User: A tryptophan sits on a helix in the site this antibody Fv is modelled against, part of a DUF222 domain-containing protein from Cellulomonas.

Target: MTLVDQHHRVDPQVEARVRREVAGATWFQLAAATSRAHHEVDEARRGRDDDVLLRAVDRHTVLERVLAEATEQLHAPR

Starting Fv: VH: QVQLVQSGAEVKKPGSSVKVSCKASGYTKIFYMDHWVRQAPGQGLEWIGVILADYGLTAYNQKFKGRATITADKSTSTAYMELSSLRSEDTAVYYCAREDFADTEDEVDIIVWGQGTLVTVSS VL: QIQLTQSPSSLSASVGDRVTITCSASSSTDDFYWYQQKPGKAPKAWIYKISILASGVPSRFSGSGSGTDYTLTISSLQPEDFATYYCQQKAGVTATFGGGTKVEIK

Predicted complex (target, then binder):
């Protein structure tokens, strides 16, 4: 079980905030943001501060969701 | 700085497929995406699509959706673009371009292009 | 649907001239780029995110724009600047190039 699976219950306020931050972002900007958030999770794991790690994981989880939604819309029937 | 080396020129018949490779060397960044762009003789640049290599996610120009397939092999730092059902108007130089993500949001990504691969489609 | 209208399609200018190339986009993002291409060569990234020069690009180049209108300017044209310049906008899930501007030395 990954940390991402554990965090499928992301704080709704965090999700709303992240979605506002990336409102209007291109798929390319979402891809970059998601990749940087992945890096931030890796860094937070080395830092051993549980609150920092949890916030990084929540942000990354939301960005993955938004990127997946944008990618699914790209492949949706017209 | 990364260097992109593409596979050699190809001559193809109409109706066939071509698969062009793009191998990165001299640098291995974890987070990047690889674009594919083509240029017909005497014409401008046309974006085909992109792959986000770490996630395997793709986005395509609608014009090529259904004919173009972009893939990647992270273990060899190589991206591929396959174009099927070739026609004479697909004759072009095909480029890959790697966008390496900056470590922070305050920096810009770095974009590097391969040397190009000429694909000629003729009967 | 992205529409990216680049003008002029070609221009001829003398060394020392100020050169301006424009792109009009159908959508507004800061995910906007310029590329330089010389004959027989791959394009090079020239200007990132509207206004940030790529490494090694001379300071006589500048980029600006907002909303739907974007400009590349060469303050004093040099012989090594003749090339074709392309704008590119990434919007939604697509990236689109402008038609290109061929800059020739008179």
């Amino acid at each position: 079980m990954t940390l991402v699976d554990q965090h499928h219950r992301v704080d709704p306020q965090v999700e709303a905030r992240v979605r506002r931050e990336v409102a209007g972002a291109t798929w390319f900007q979402l891809a970059a943001a998601t990749s940087r958030a992945h890096h931030e999770v890796d860094e937070a794991r080395r830092g051993r501060d549980d609150d920092v790690l949890l916030r990084a994981v929540d942000r990354h989880t939301v960005l993955e969701r938004v990127l997946a939604e944008a990618t699914e819309q790209l492949h949706a029937p017209r | 700085q990364v260097q992109l080396v593409q596979s050699g020129a190809e001559v193809k018949k109409p109706g066939s497929s071509v698969k062009v490779s793009c191998k990165a060397s001299g640098y291995t960044k974890i987070f990047y995406m690889d674009h594919w762009v083509r240029q017909a003789p005497g014409q401008g640049l046309e974006w085909i699509g992109v792959i986000l290599a770490d996630y395997g996610l793709t986005a395509y120009n609608q014009k090529f959706k259904g004919r173009a397939t972009i893939t990647a092999d992270k273990s060899t730092s190589t991206a591929y673009m396959e174009l099927s059902s070739l026609r004479s108007e697909d004759t072009a130089v095909y480029y890959c371009a790697r966008e390496d993500f900056a470590d922070t949001e305050d920096e810009v990504d770095i974009i590097v292009w391969g040397q190009g691969t000429l694909v000629t489609v003729s009967s | 649907q992205i529409q990216l209208t680049q003008s002029p399609s070609s221009l001829s200018a003398s060394v020392g001239d100020r050169v301006t190339i424009t792109c009009s986009a159908s959508s507004s993002t800061d995910d906007f780029y310029w590329y330089q291409q010389k004959p027989g060569k791959a394009p090079k990234a020239w200007i990132y995110k509207i206004s940030i020069l790529a490494s090694g690009v001379p300071s006589r180049f500048s980029g600006s724009g907002s909303g739907t209108d974007y400009t590349l300017t060469i303050s004093s044209l040099q012989p090594e600047d003749f090339a074709t310049y392309y704008c590119q906008q990434k919007a939604g899930v697509t990236a689109t190039f402008g038609g290109g501007t061929k800059v020739e030395i008179k």

What surrounds that tryptophan?

Model: The target's Trp27 meets VH Val50, VH Ala59 and VL Val93, while its neighbour Phe28 also touches both chains. All structures and outcomes here are computed predictions, with no assay behind them. Numbering is sequential along each chain, and residues without a VH or VL label are the target's.

User: Does the first trial, VH Tyr55Glu/Asp109Ala, make a better binder?

Model: No, a worse one is predicted, so the start remains the reference, our best design so far. In CDR-H2, the tyrosine hydrogen-bonds to His38 and His60. Glutamate keeps only the His60 bond and brings negative charge near Glu64, probably causing repulsion. The CDR-H3 swap has no steady contact before or after, but may share the blame.

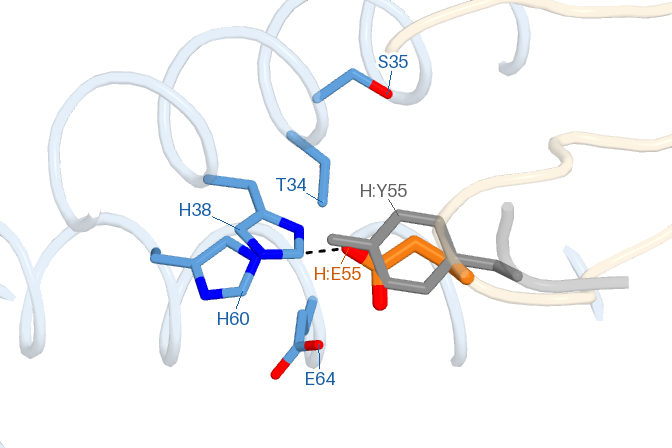
VH Tyr55Glu, old side chain gray and new orange, with target residues including His38, His60 and Glu64 in blue. Only one of the repeated predictions is pictured each time, with dashes for its possible hydrogen bonds; the text follows the consensus of the predictions, so the two can differ.

User: Does VH Met33Val/Val50Phe show enhanced affinity over the reference?

Model: No, predicted affinity is greatly diminished. VH position 33, in CDR-H1, trades Phe28 for Trp27. The new CDR-H2 phenylalanine touches both, while framework VH Trp47 loses Phe28. The larger ring may crowd this aromatic cluster.

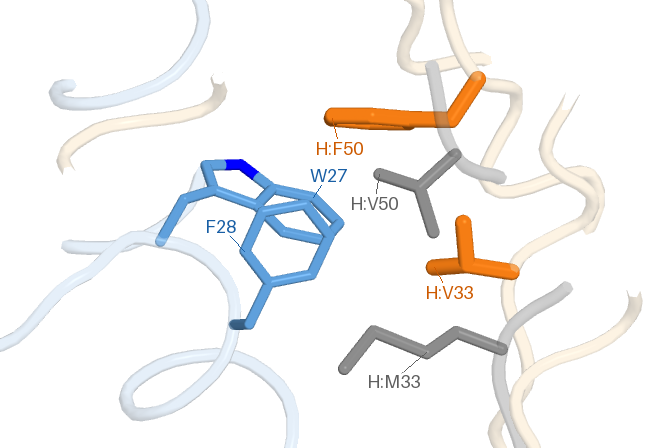
VH Met33Val/Val50Phe beside target Trp27 and Phe28.

User: How does VL Asp30Ala fare against the reference?

Model: About equally in the predictions, so it is not kept. This CDR-L1 aspartate only grazes Gln29, and alanine makes no lasting contact, suggesting the charge contributes little.

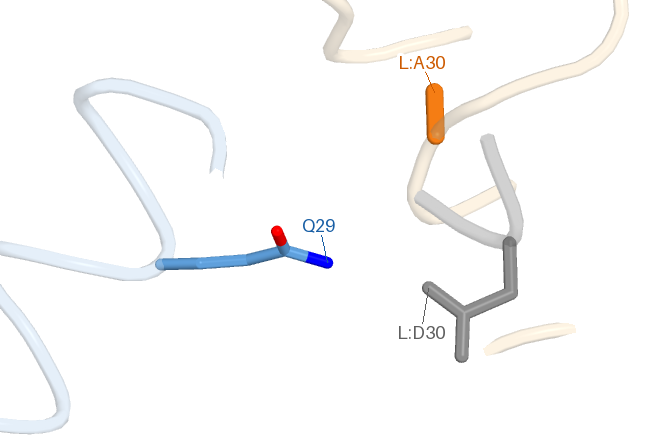
VL Asp30Ala near target Gln29.

User: True or false: VH Val50Phe alone strengthens binding.

Model: False; modelled binding gets weaker. The ring adds Phe28 to valine's Trp27 contact, but VH Trp47 again loses Phe28, and VL Gly92 loses its backbone hydrogen bond with Trp27. Extra bulk seems to disturb the neighbours. The earlier pair's steeper fall suggests VH Met33Val also hurts in that combination.

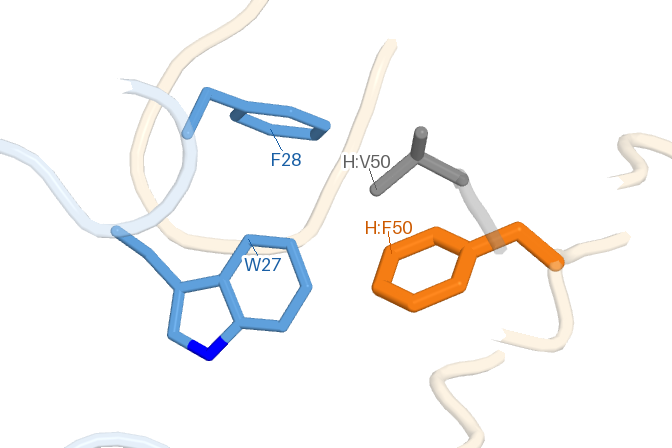
VH Val50Phe beside target Trp27 and Phe28.

User: Does VL Val93Ser weaken or strengthen the grip?

Model: It strengthens the predicted grip and becomes the reference. Serine preserves this CDR-L3 position's contacts with Trp27 and Leu74, and VH Thr58 gains a hydrogen bond to His75. A smaller, unbranched side chain may let the surfaces settle together.

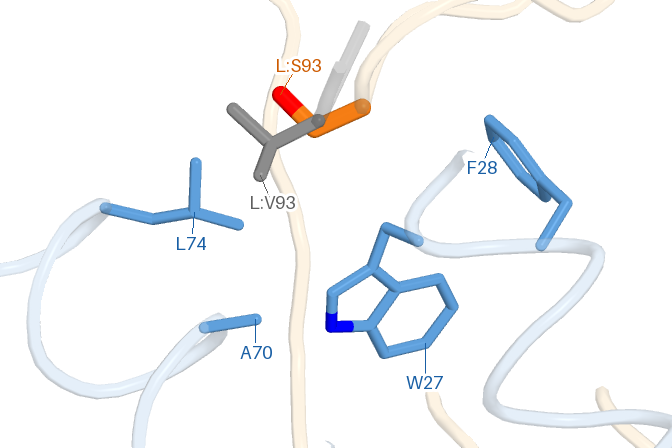
VL Val93Ser with target Trp27, Phe28, Ala70 and Leu74.

User: Does VH Leu57Glu/VL Ala91Leu make a better binder?

Model: No, it is predicted to be worse. The CDR-H2 glutamate still lies against Leu67 and Thr71, adding a hydrogen bond to the latter, but that may not repay placing a charge by a hydrophobic side chain. VL position 91 stays peripheral. Neither swap's effect is isolated.

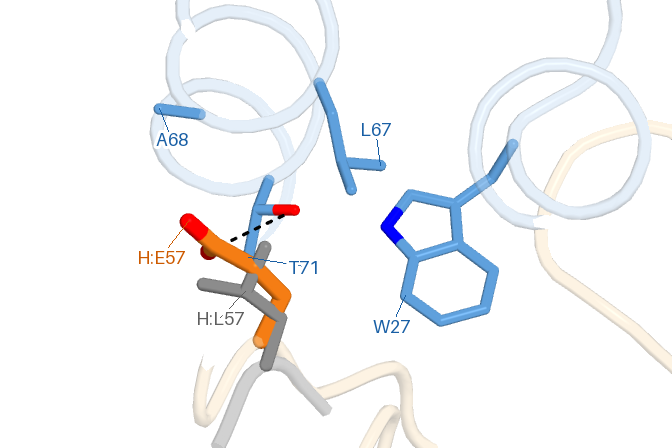
VH Leu57Glu with target Trp27, Leu67, Ala68 and Thr71.

User: Does VH Phe101Leu enhance affinity?

Model: Yes, computed affinity is enhanced, and the swap joins the reference. The CDR-H3 phenylalanine covers Ala31, Ala32 and Ser35, whereas leucine keeps only Ser35. Elsewhere, VH Glu105 gains a salt bridge with Arg36 and VH Met33 reaches Trp27, although VH Tyr55 loses its His38 bond. Shedding the ring may let the loop sit more favorably.

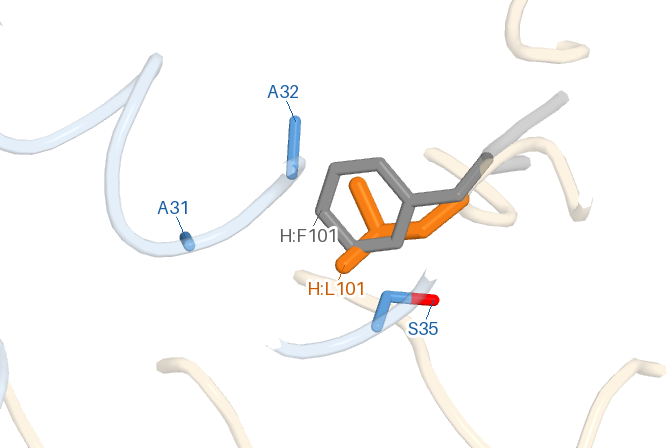
VH Phe101Leu beside target Ala31, Ala32 and Ser35.

User: How does VL Gly92Ala fare?

Model: About equally by prediction, so glycine stays. The hydrogen bond to Trp27 runs between backbones and survives the added methyl group.

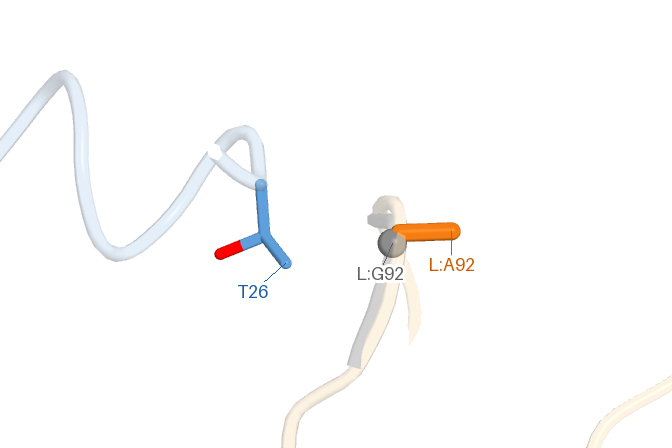
VL Gly92Ala near target Thr26.

User: True or false: VH Tyr55His/Leu101Lys strengthens binding.

Model: False; binding is expected to weaken. The tyrosine now hydrogen-bonds to His60 and Glu64 and rests on Thr34, while the shorter histidine retains only Glu64. Lysine touches Ala32 instead of Ser35. Lost reach, added charge or both could be responsible.

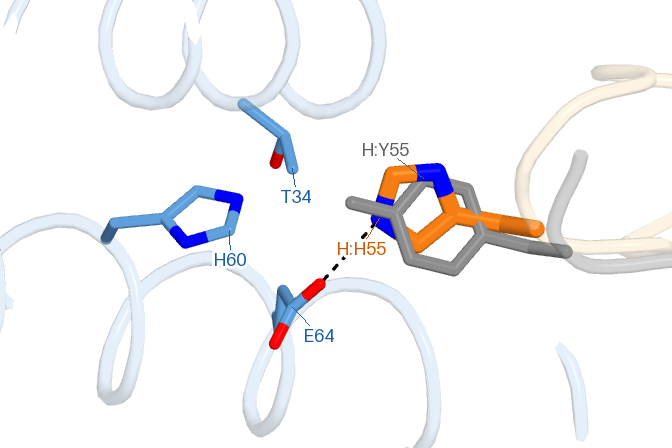
VH Tyr55His with target Thr34, His60 and Glu64.

User: Does VH Glu105Asp/VL Ser93Asn weaken or strengthen the grip?

Model: It weakens the modelled grip. Aspartate, a carbon shorter, still touches Arg36 but loses the salt bridge. Asparagine, larger than serine, keeps Leu74 but loses Trp27. Either loss could matter.

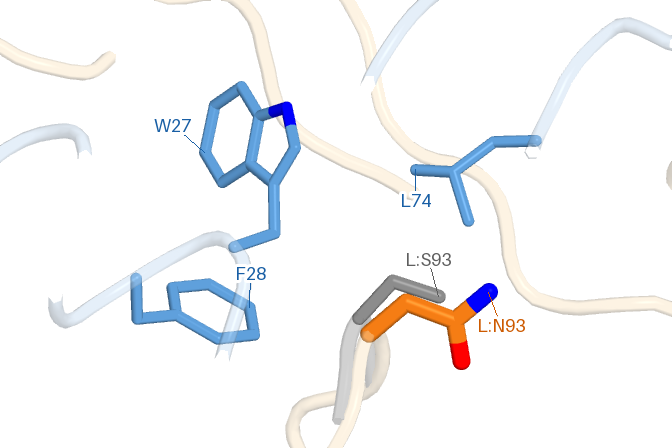
VL Ser93Asn with target Trp27, Phe28 and Leu74.

User: Does VL Ser93Ile make a better binder?

Model: No, a far worse one is predicted. Isoleucine adds His75 to serine's contacts, while Trp27 loses VH Ala59 and meets VH Leu52. Given the valine and asparagine trials, the likely problem is too much bulk in a tight space.

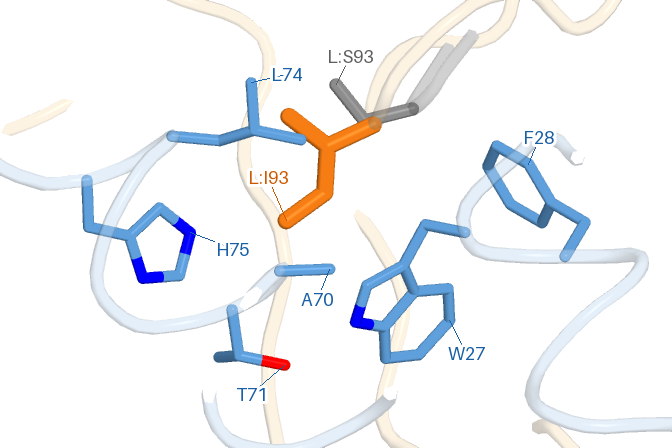
VL Ser93Ile among target residues including Trp27, Leu74 and His75.

User: Does VL Thr94Ile show enhanced affinity?

Model: No, predicted affinity is comparable, and threonine stays. Both side chains merely brush Phe28, so extra hydrophobicity probably has little to act on.

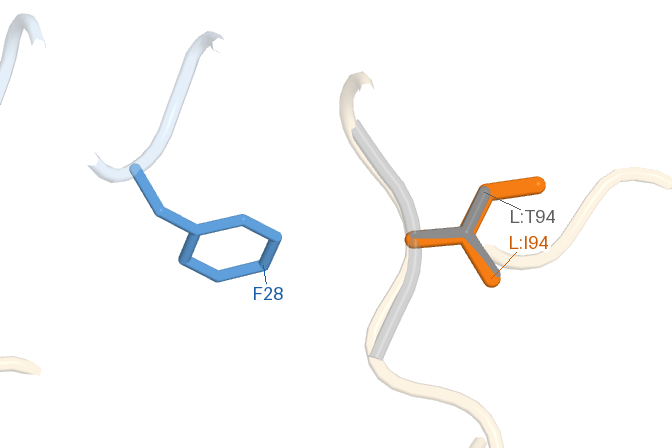
VL Thr94Ile near target Phe28.

User: How does VH Met33Leu/Asp54Tyr fare?

Model: It fares better in the predictions, and both swaps enter the reference. Leucine keeps Trp27 but gives up Phe28, and VH Leu52 gains Trp27. In CDR-H2, tyrosine skims His38 where aspartate has no steady partner. The fit around Trp27 may improve, but neither swap can be credited alone.

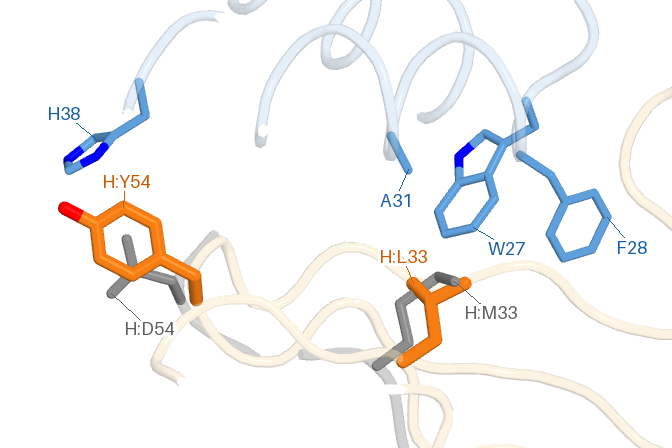
VH Met33Leu/Asp54Tyr with target Trp27, Phe28, Ala31 and His38.

User: True or false: VL Ala95Tyr strengthens binding.

Model: False; computed binding is essentially unchanged, so alanine remains. Tyrosine turns a glancing CDR-L3 contact with Phe28 into a steady one. The contacts don't explain why that brings no gain.

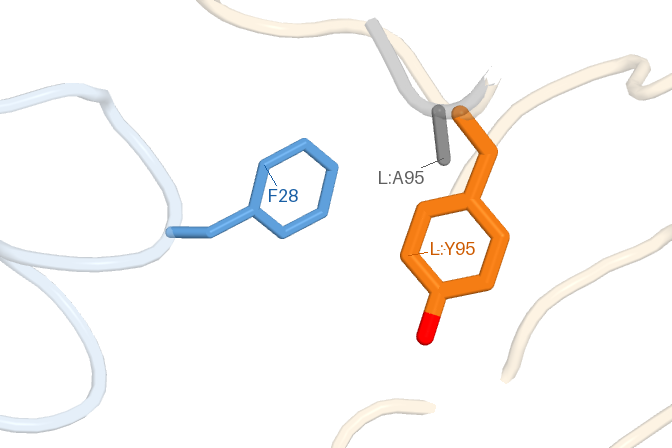
VL Ala95Tyr beside target Phe28.

User: Does VL Lys90Met weaken or strengthen the grip?

Model: Neither, the predicted grip is essentially unchanged, and lysine stays. Both lean on Phe28 from CDR-L3, suggesting that lysine's hydrocarbon stretch matters more than its charge.

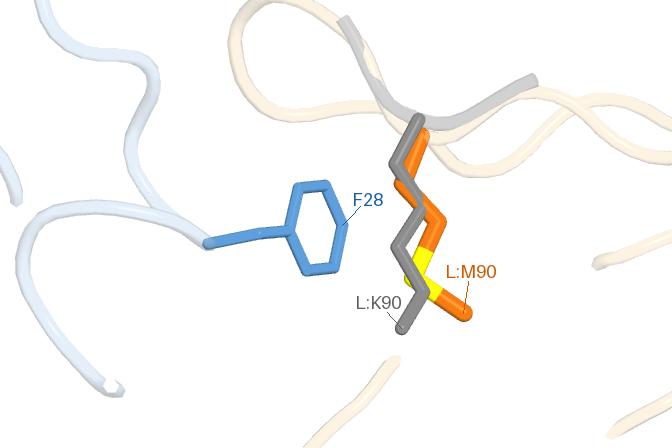
VL Lys90Met beside target Phe28.

User: Does VH Leu57His make a better binder?

Model: No, it is predicted to be no different, so leucine remains. Histidine keeps Leu67 and Thr71 and adds Ala68. A largely neutral ring seems an adequate substitute on this patch.

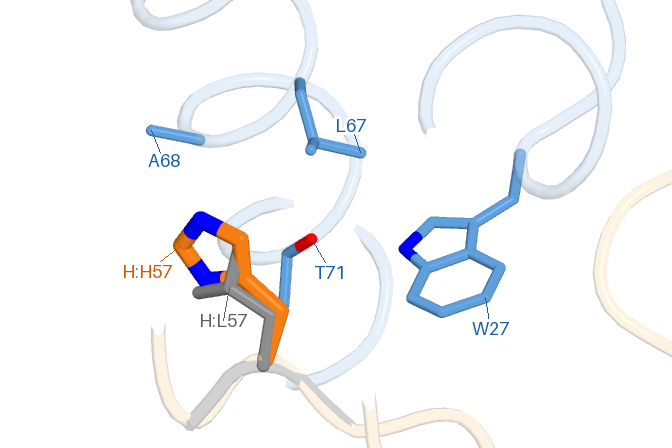
VH Leu57His with target Trp27, Leu67, Ala68 and Thr71.

User: Which design ranks highest overall?

Model: The one carrying VH Met33Leu/Asp54Tyr/Phe101Leu and VL Val93Ser. Its predicted binding is far better than the start's, and its interface is modelled with confidence.

Final Fv: VH: QVQLVQSGAEVKKPGSSVKVSCKASGYTKIFYLDHWVRQAPGQGLEWIGVILAYYGLTAYNQKFKGRATITADKSTSTAYMELSSLRSEDTAVYYCAREDLADTEDEVDIIVWGQGTLVTVSS VL: QIQLTQSPSSLSASVGDRVTITCSASSSTDDFYWYQQKPGKAPKAWIYKISILASGVPSRFSGSGSGTDYTLTISSLQPEDFATYYCQQKAGSTATFGGGTKVEIK

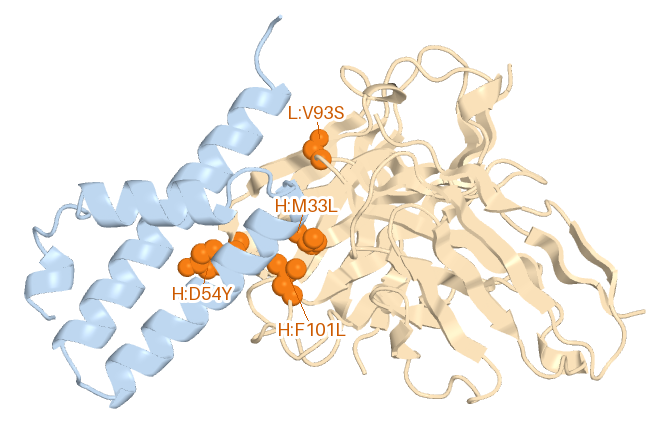
The whole final complex, target pale blue and binder pale orange, with side chains that differ from the start as orange spheres.

User: What does this target want from a binder?

Model: The predictions favor a snug, uncrowded cradle for Trp27 and Phe28. Aliphatic VH Leu33, VH Val50, VH Leu52 and VH Ala59 surround the tryptophan, along with small VL Ser93 and the backbone of VL Gly92. VH Trp47 and a long side chain at VL position 90 help cover Phe28.

Beyond that core, they favor VH Tyr55 reaching His60 and Glu64, leucine or histidine at VH position 57 against Leu67 and Thr71, leucine over phenylalanine at VH position 101, and VH Glu105 pairing with Arg36.

They disfavor phenylalanine at VH position 50 and, strongly, isoleucine at VL position 93. Paired swaps also argue, less certainly, against negative charge at VH positions 55 and 57, lysine at VH position 101, and shortening VH Tyr55 or VH Glu105.